Side-chain changes in a minibinder against an RsbRD N-terminal domain protein

A loop phenylalanine, flanked by a proline and an alanine, is the most distinctive residue in an otherwise largely helical site. The target is an RsbT co-antagonist protein RsbRD N-terminal domain-containing protein from unclassified Syntrophobacteraceae, possibly represented here by a single domain. All structures are models, and the effect of each change is inferred from the predicted interface, not measured.

Target sequence: MMAFEKLLAKKRSAILTGWFQAVIDSYPEETAQFLKKEQDPFANPVGRTVRDGLNGILDLLLENKDEVEATTFLDDIIRVRALQDFSPARALVFIFQLKRVLSDVLAEDLEEPELSRQLRQFAPRIDRLALLAFDIYTNCRAQLYTIRVKESEQRAGKLLERANALWEKRAQRSRVPES

Starting binder, 74 residues: MSELFRLFLEMYRYHKNGKITKKDFRKFAAVYHKIIMSWLKGNIDPEDLREAIKEFEKIAKKIKKKVEEEEEEE

Co-folded model of the target and the binder:
Amino acid sequence: MMAFEKLLAKKRSAILTGWFQAVIDSYPEETAQFLKKEQDPFANPVGRTVRDGLNGILDLLLENKDEVEATTFLDDIIRVRALQDFSPARALVFIFQLKRVLSDVLAEDLEEPELSRQLRQFAPRIDRLALLAFDIYTNCRAQLYTIRVKESEQRAGKLLERANALWEKRAQRSRVPES
Amino acid sequence: MSELFRLFLEMYRYHKNGKITKKDFRKFAAVYHKIIMSWLKGNIDPEDLREAIKEFEKIAKKIKKKVEEEEEEE
Repeated sequence: MMAFEKLLAKKRSAILTGWFQAVIDSYPEETAQFLKKEQDPFANPVGRTVRDGLNGILDLLLENKDEVEATTFLDDIIRVRALQDFSPARALVFIFQLKRVLSDVLAEDLEEPELSRQLRQFAPRIDRLALLAFDIYTNCRAQLYTIRVKESEQRAGKLLERANALWEKRAQRSRVPES
Repeated sequence: MSELFRLFLEMYRYHKNGKITKKDFRKFAAVYHKIIMSWLKGNIDPEDLREAIKEFEKIAKKIKKKVEEEEEEE
């Protein structure tokens, strides 16, 4: 109830640190270190986007708001991960990992059965975030596939243009010389 | 598209190792930043995204070739 959300707010910094670490652990070690350490948002828009998105999502959860209100923050993170060509599972797993992050940060507090029960009752909110993120990911991948389809059509169109030009050139040579 | 992030990281390593100037890296990073932010905003023409990525790749290839030539001379 209010006591549980106040405990989460007290541990907010530890939760964000652990959650950000869970996201960057999905990257190769060198990339993960870059995302963690580079402070210049122009050199590290991905790290900035992940940090800001996780902050926004956590604030909405702590304010006990409907998970749909997290869509903007989810969209930013998921768009980046879709562009990075993560599979659906790899792009979304960080959302489920919040359950583990909470368990780790609250390990001593969860020795109290009532707090353990409240964490279990919190878990469906994380599941709803994952469902929202899946919808977002699907839309992102559809947009990226549209880009690929347009590239194939343009390549085919250029090849067809070249073939038609060559065919027209051969037909002209076979008929009548140009005046 | 995953090539975008790999190439950026490679250029970042060159910068940190002193293989390219700060000015060259900032120019490269500006193109990278524009691509990412345009995609995040969601109002990007697919052709504009593709062309920006191709430009980014061209710049990265030029820098990589120059750095590799300098390393061979050493």

The binder's first helix lies against target Glu30, Thr31 and Phe34 and reaches Leu83 and Gln84. Its second helix covers the loop phenylalanine, Phe42, and nearby Pro45, and places Trp39 among target Arg79, Leu83, Cys140 and Leu144. The third meets target Ile147, Glu151 and Gln154. Each variant is built on and compared with the current lead, initially the starting binder. All changes are in the binder.

1. Arg13Gln/Phe25Tyr is predicted to be tolerated. Gln13, in the first helix, gives up the arginine's salt bridge with target Glu30, which suggests that this charge pair contributes little. Tyr25, in the second helix, only grazes target Ala43, as the phenylalanine did. Neither change is kept.

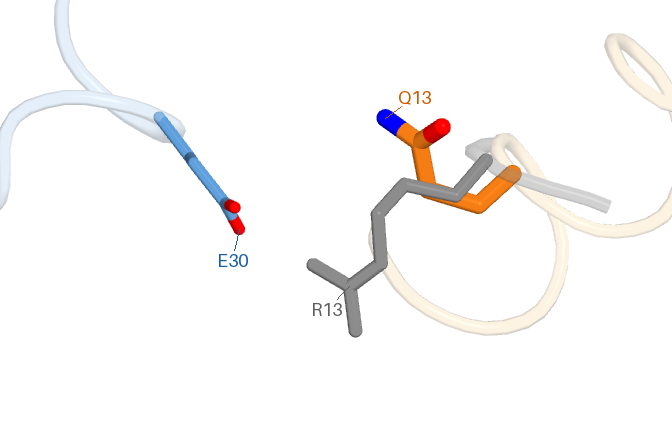
Arg13Gln beside target Glu30, with the old side chain gray, the new one orange and target residues blue. Throughout, dashed lines are the polar contacts of just the one model drawn; some don't hold up in repeat predictions, and the text doesn't count them.

2. With Phe8His, predicted binding is stronger. The histidine, in the first helix, retains the phenylalanine's packing on target Phe34 and replaces its packing on Ala43 with a hydrogen bond to that residue's backbone. A ring that can both pack and hydrogen-bond probably suits this junction of an aromatic side chain and a loop. The variant becomes the current lead.

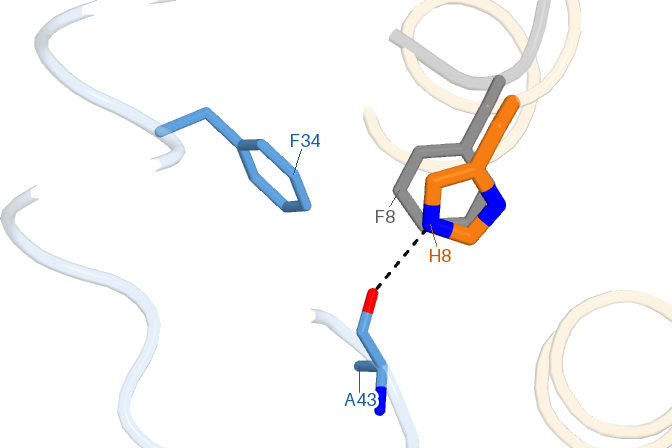
Phe8His with target Phe34 and Ala43.

3. For Tyr12Lys/Arg26Glu/Ala29Glu/Lys54Arg, predicted affinity falls. Lys12 still touches target Phe34 but lacks the tyrosine's hydrogen bond to Glu38. In the second helix, Glu26 loses the arginine's contacts with target Asp40 and Phe42, while Glu29 rests on Ala43. Arg54 makes no lasting contact, and binder His8 loses its hydrogen bond. Added negative charge near the Asp40 loop may be unfavorable, although no single change can be blamed. The lead is unchanged.

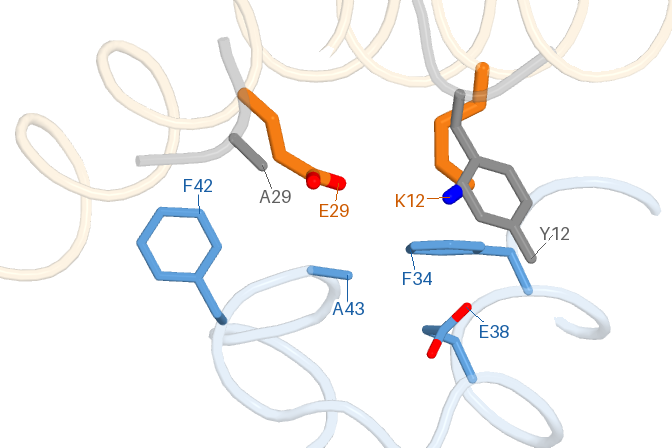
Tyr12Lys and Ala29Glu with target Phe34, Glu38, Phe42 and Ala43.

4. Phe5Tyr/Leu9Glu/Phe25Gln/Arg26Gln is predicted to be severely damaging and is set aside. In the first helix, Tyr5 leaves target Val46 and Leu83 for Tyr27, Pro28 and Thr31, and Glu9 loses the leucine's packing on Glu30 and Phe34. Neither glutamine holds on to the target loop, and the hydrogen bond from binder His8 disappears. More polar side chains seem poorly matched to these largely nonpolar surfaces.

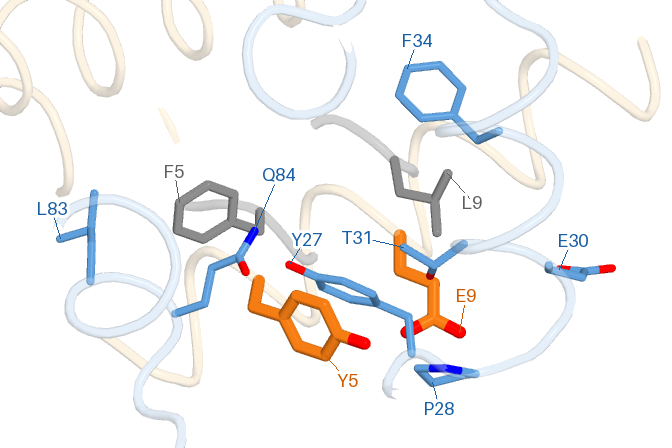
Phe5Tyr and Leu9Glu with target residues including Tyr27, Pro28, Thr31, Phe34 and Leu83.

5. The modelled interaction gets much weaker with Phe5Trp/Tyr12Leu/Arg13Met/Glu47Gln. Trp5 keeps target Gln84 but loses Val46 and Leu83. Leu12 and Met13 still pack, but without the former polar bonds to target Glu38 and Glu30, and Gln47 remains peripheral. Binder His8 and Leu9 both come away from target Phe34, so the bulky tryptophan may be displacing the first helix. The variant is dropped.

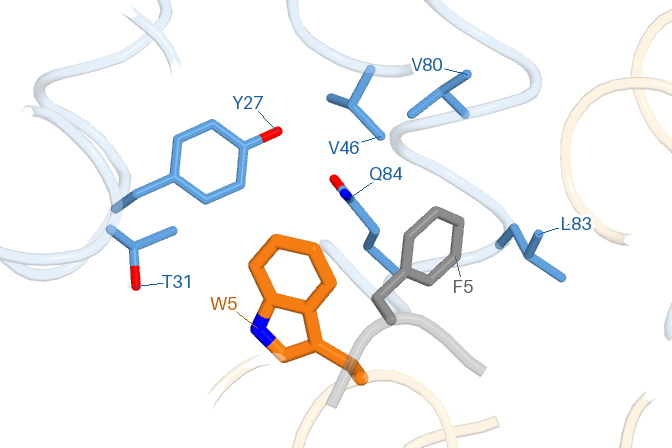
Phe5Trp with target residues including Val46, Leu83 and Gln84.

6. Leu49Asp has a large negative predicted effect on its own. The leucine, in the third helix, packs on target Ile147, whereas the aspartate finds no stable partner. Binder Trp39 also loses target Cys140, and first-helix contacts with Thr31 and Glu38 are disturbed. A carboxylate is probably costly beside this hydrophobic patch and may unsettle the binder's own packing. Leu49 stays.

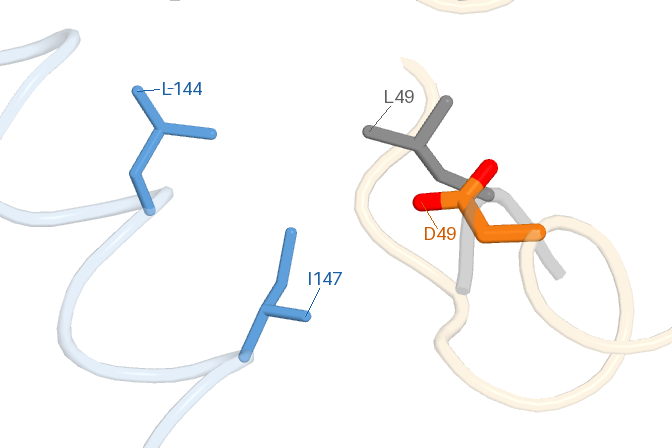
Leu49Asp with target Leu144 and Ile147.

7. Pro46Leu leaves predicted affinity about the same. Near the start of the third helix, the leucine keeps the proline's contact with target Ile147 and also reaches Gln143, while binder Arg26 slips off target Phe42. There appears to be room for the larger side chain but no net benefit, and it is not adopted.

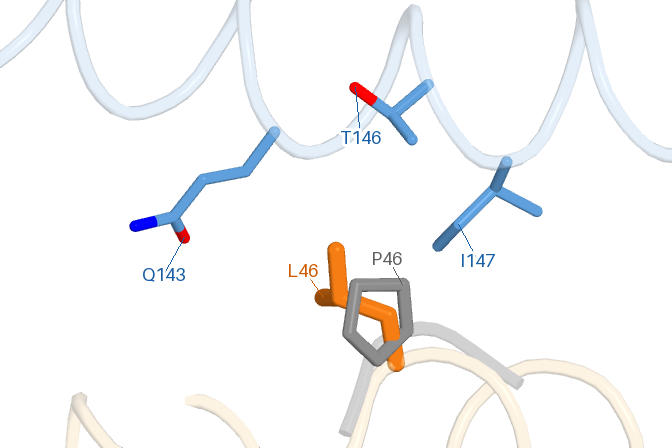
Pro46Leu with target Gln143, Thr146 and Ile147.

8. Leu40Arg is predicted to be tolerated. At the end of the second helix, the leucine packs on target Thr49, Asp76 and Val80. The arginine loses Val80 but adds a hydrogen bond to Thr49 and a salt bridge with Asp76, so polar gains may offset the lost nonpolar packing. The current lead stands.

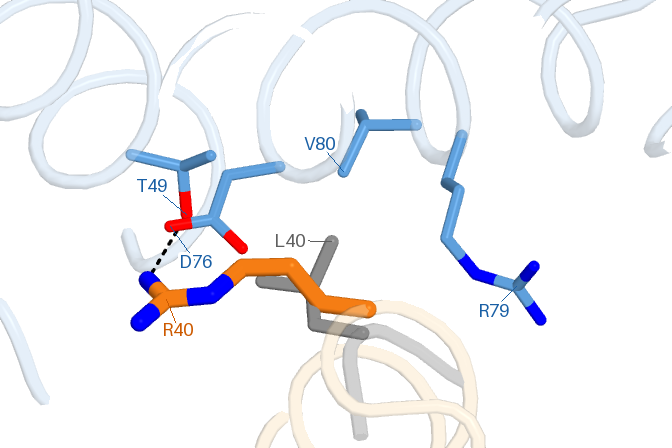
Leu40Arg with target Thr49, Asp76, Arg79 and Val80.

9. Predicted binding is essentially unchanged by Arg13Trp, which is not retained. The tryptophan packs on target Glu30 and hydrogen-bonds to it in place of the salt bridge. As in variant 1, the position does not seem to need a positive charge.

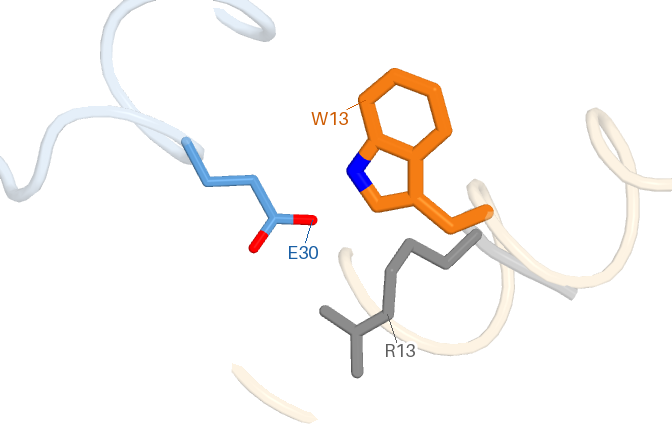
Arg13Trp with target Glu30.

10. With Met1Arg/Arg26Glu/Ala29Ile/Tyr32Asp, predicted affinity falls sharply. The N-terminal methionine packs on target Leu83, Leu144 and Ile147. Its replacement abandons them, forms a backbone hydrogen bond to Asp85 and sits near the like charge of Arg148. Glu26 again loses target Asp40 and Phe42, and Asp32 loses the tyrosine's packing on Pro45, although Ile29 covers Phe42 and Ala43. Trading nonpolar contacts for ill-placed charges is a plausible cause, and none of the changes is kept.

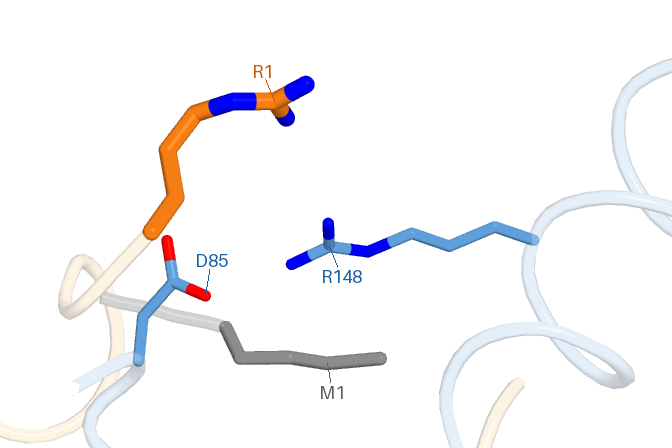
Met1Arg with target Asp85 and Arg148, the old binder being superimposed on the new pose.

11. Arg13Leu/Leu40Val is predicted to be advantageous and becomes the current lead. Leu13 packs on target Glu30 without a salt bridge. The shorter Val40 keeps target Thr49 and Asp76 but loses Val80, and binder Trp39 loses target Cys140. Meanwhile, binder Lys41 gains a salt bridge with target Asp76. The valine may allow that pairing, but the contributions of the two changes cannot be separated.

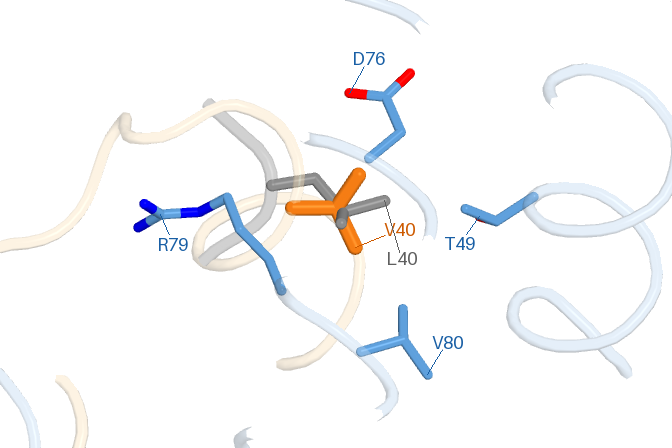
Leu40Val with target Thr49, Asp76, Arg79 and Val80.

12. Pro46Leu, applied to the new lead, has no clear predicted effect. Proline and leucine now both pack on target Gln143 and Ile147. Binder Trp39 regains target Cys140, and binder Arg50 exchanges a salt bridge with target Glu151 for a hydrogen bond to Gln154. These shifts apparently balance, and the proline remains.

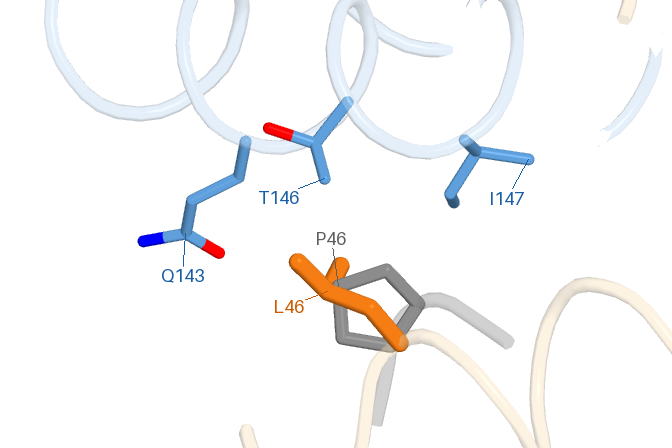
Pro46Leu in the updated binder, with target Gln143, Thr146 and Ile147.

13. Predicted binding is far weaker for Leu4Tyr/Leu9Ile, which is discarded. Tyr4 only brushes target Leu83, like the leucine before it. Ile9 keeps target Thr31 and Phe34 but loses Glu30, and binder Tyr12 separates from target Glu38. Isoleucine branches closer to the backbone and might seat the first helix differently, but these modest contact changes do not explain so large a loss.

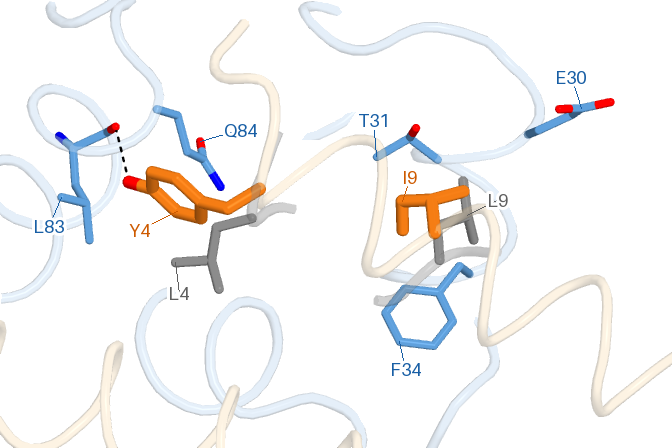
Leu9Ile and Leu4Tyr with target Glu30, Thr31, Phe34, Leu83 and Gln84.

14. The modelled interaction gets stronger with Tyr12Asn/His33Tyr/Asp45Ser/Pro46Leu, and all four changes are carried forward. Tyr33, in the second helix, keeps the histidine's contacts with target Phe42 and Pro45 and extends to Pro41. Asn12 retains target Phe34 but loses Glu38, so that hydrogen bond appears dispensable. Ser45, in a binder loop, has no lasting target contact, and Leu46 packs as the proline did. Because aromatic rings pack well against prolines, Tyr33 is a plausible contributor, though it is not tested alone.

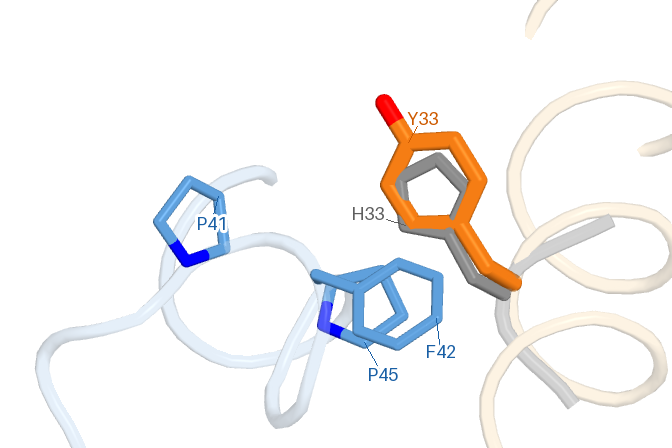
His33Tyr with target Pro41, Phe42 and Pro45.

15. Phe5Val/Arg26Met is predicted to be tolerated but does not replace the current lead. Val5 keeps target Gln84 and loses Leu83, while binder Ser2 and Leu4 pick up contacts with Gln84 and Leu83, respectively. Met26 packs on target Phe42, which the arginine now only skims. Neighbors may thus compensate for a smaller side chain at position 5.

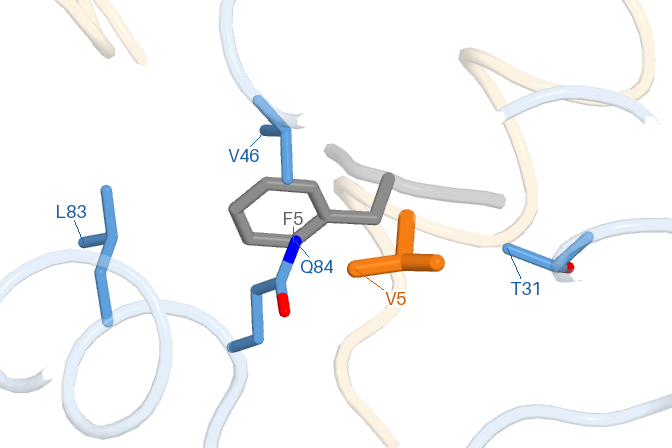
Phe5Val with target Thr31, Val46, Leu83 and Gln84.

16. For Leu9Asn/Ala29Arg/Tyr33Leu/Lys41Asn, the predicted effect is strongly negative. Asn9 hydrogen-bonds to target Thr31 but gives up the leucine's packing, including that on Phe34. Arg29 leaves target Phe42 for Ala43 and a salt bridge with Asp40. Leu33 no longer reaches target Pro41, Asn41 loses the salt bridge with Asp76, and binder His8 loses its hydrogen bond. The new polar contacts seem insufficient to offset these losses, and the variant is dropped.

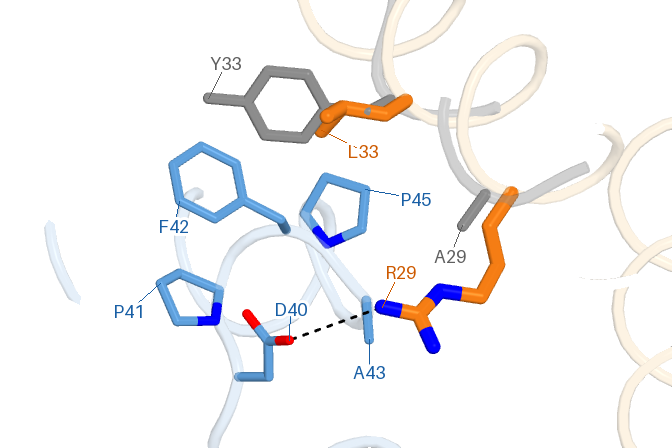
Tyr33Leu and Ala29Arg with target Asp40, Pro41, Phe42, Ala43 and Pro45.

17. Ala29Leu/Tyr33Val/Leu49Phe/Arg50Ile is predicted to be damaging and is not kept. Leu29 adds packing on target Ala43, and Phe49 settles against Leu83 and Ile147. However, Val33 falls short of target Pro41, and Ile50, although it reaches Lys150, cannot make the arginine's hydrogen bond to Gln154. Binder Ala30 also leaves target Phe42. The extra hydrophobic bulk may come at the cost of a close fit on the loop.

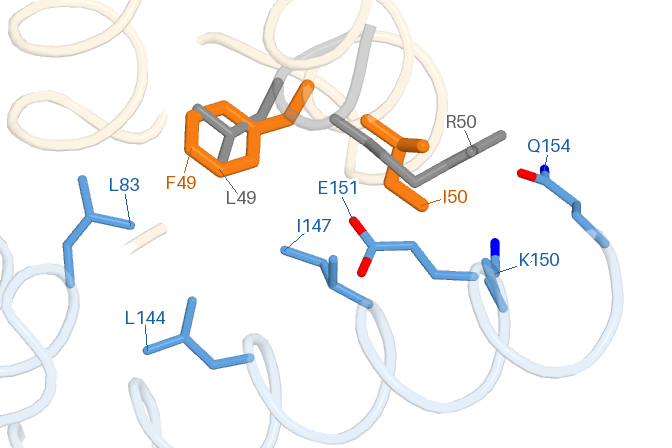
Arg50Ile and Leu49Phe with target residues including Leu83, Ile147, Lys150, Glu151 and Gln154.

The best design overall is variant 14, which carries Phe8His/Tyr12Asn/Arg13Leu/His33Tyr/Leu40Val/Asp45Ser/Pro46Leu. Its predicted binding is much stronger than that of the starting binder, and its interface is modelled with confidence.

Final sequence: MSELFRLHLEMNLYHKNGKITKKDFRKFAAVYYKIIMSWVKGNISLEDLREAIKEFEKIAKKIKKKVEEEEEEE

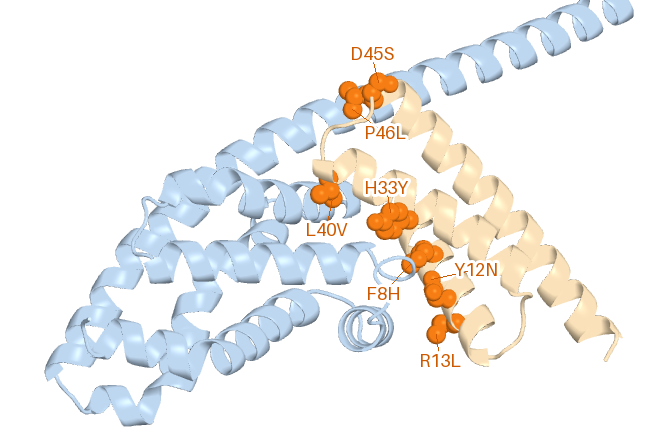
The final complex, with the target pale blue, the binder pale orange and side chains that differ from the start shown as orange spheres.

The predictions favor mostly nonpolar packing on this target, supported by well-placed polar bonds. At target Phe34, they favor histidine at binder position 8, which also bonds to the Ala43 backbone, and leucine at position 9. Every variant replacing Leu9 fares much worse, though each has other changes too. Over target Pro41, Phe42 and Pro45, the preferred arrangement has aromatic residues at binder positions 32 and 33 and alanine at position 29.

Binder Trp39, never varied, packs between target Arg79, Leu83 and Leu144 and hydrogen-bonds to the Arg79 backbone. Nearby, the best model pairs binder Val40 and Lys41 with target Asp76. Around target Leu83 and Ile147, the models favor nonpolar residues at binder positions 1, 5 and 49, with Arg50 reaching the polar edge at target Glu151 and Gln154. Binder positions 13 and 46 are permissive, and position 12 can do without tyrosine.

The clearest thing to avoid is aspartate at binder position 49. On the weaker evidence of combined changes, the predictions also disfavor charge at positions 1 and 32, glutamate at 26, polar residues at 9, larger rings at 5, and side chains at 33 too short to reach target Pro41.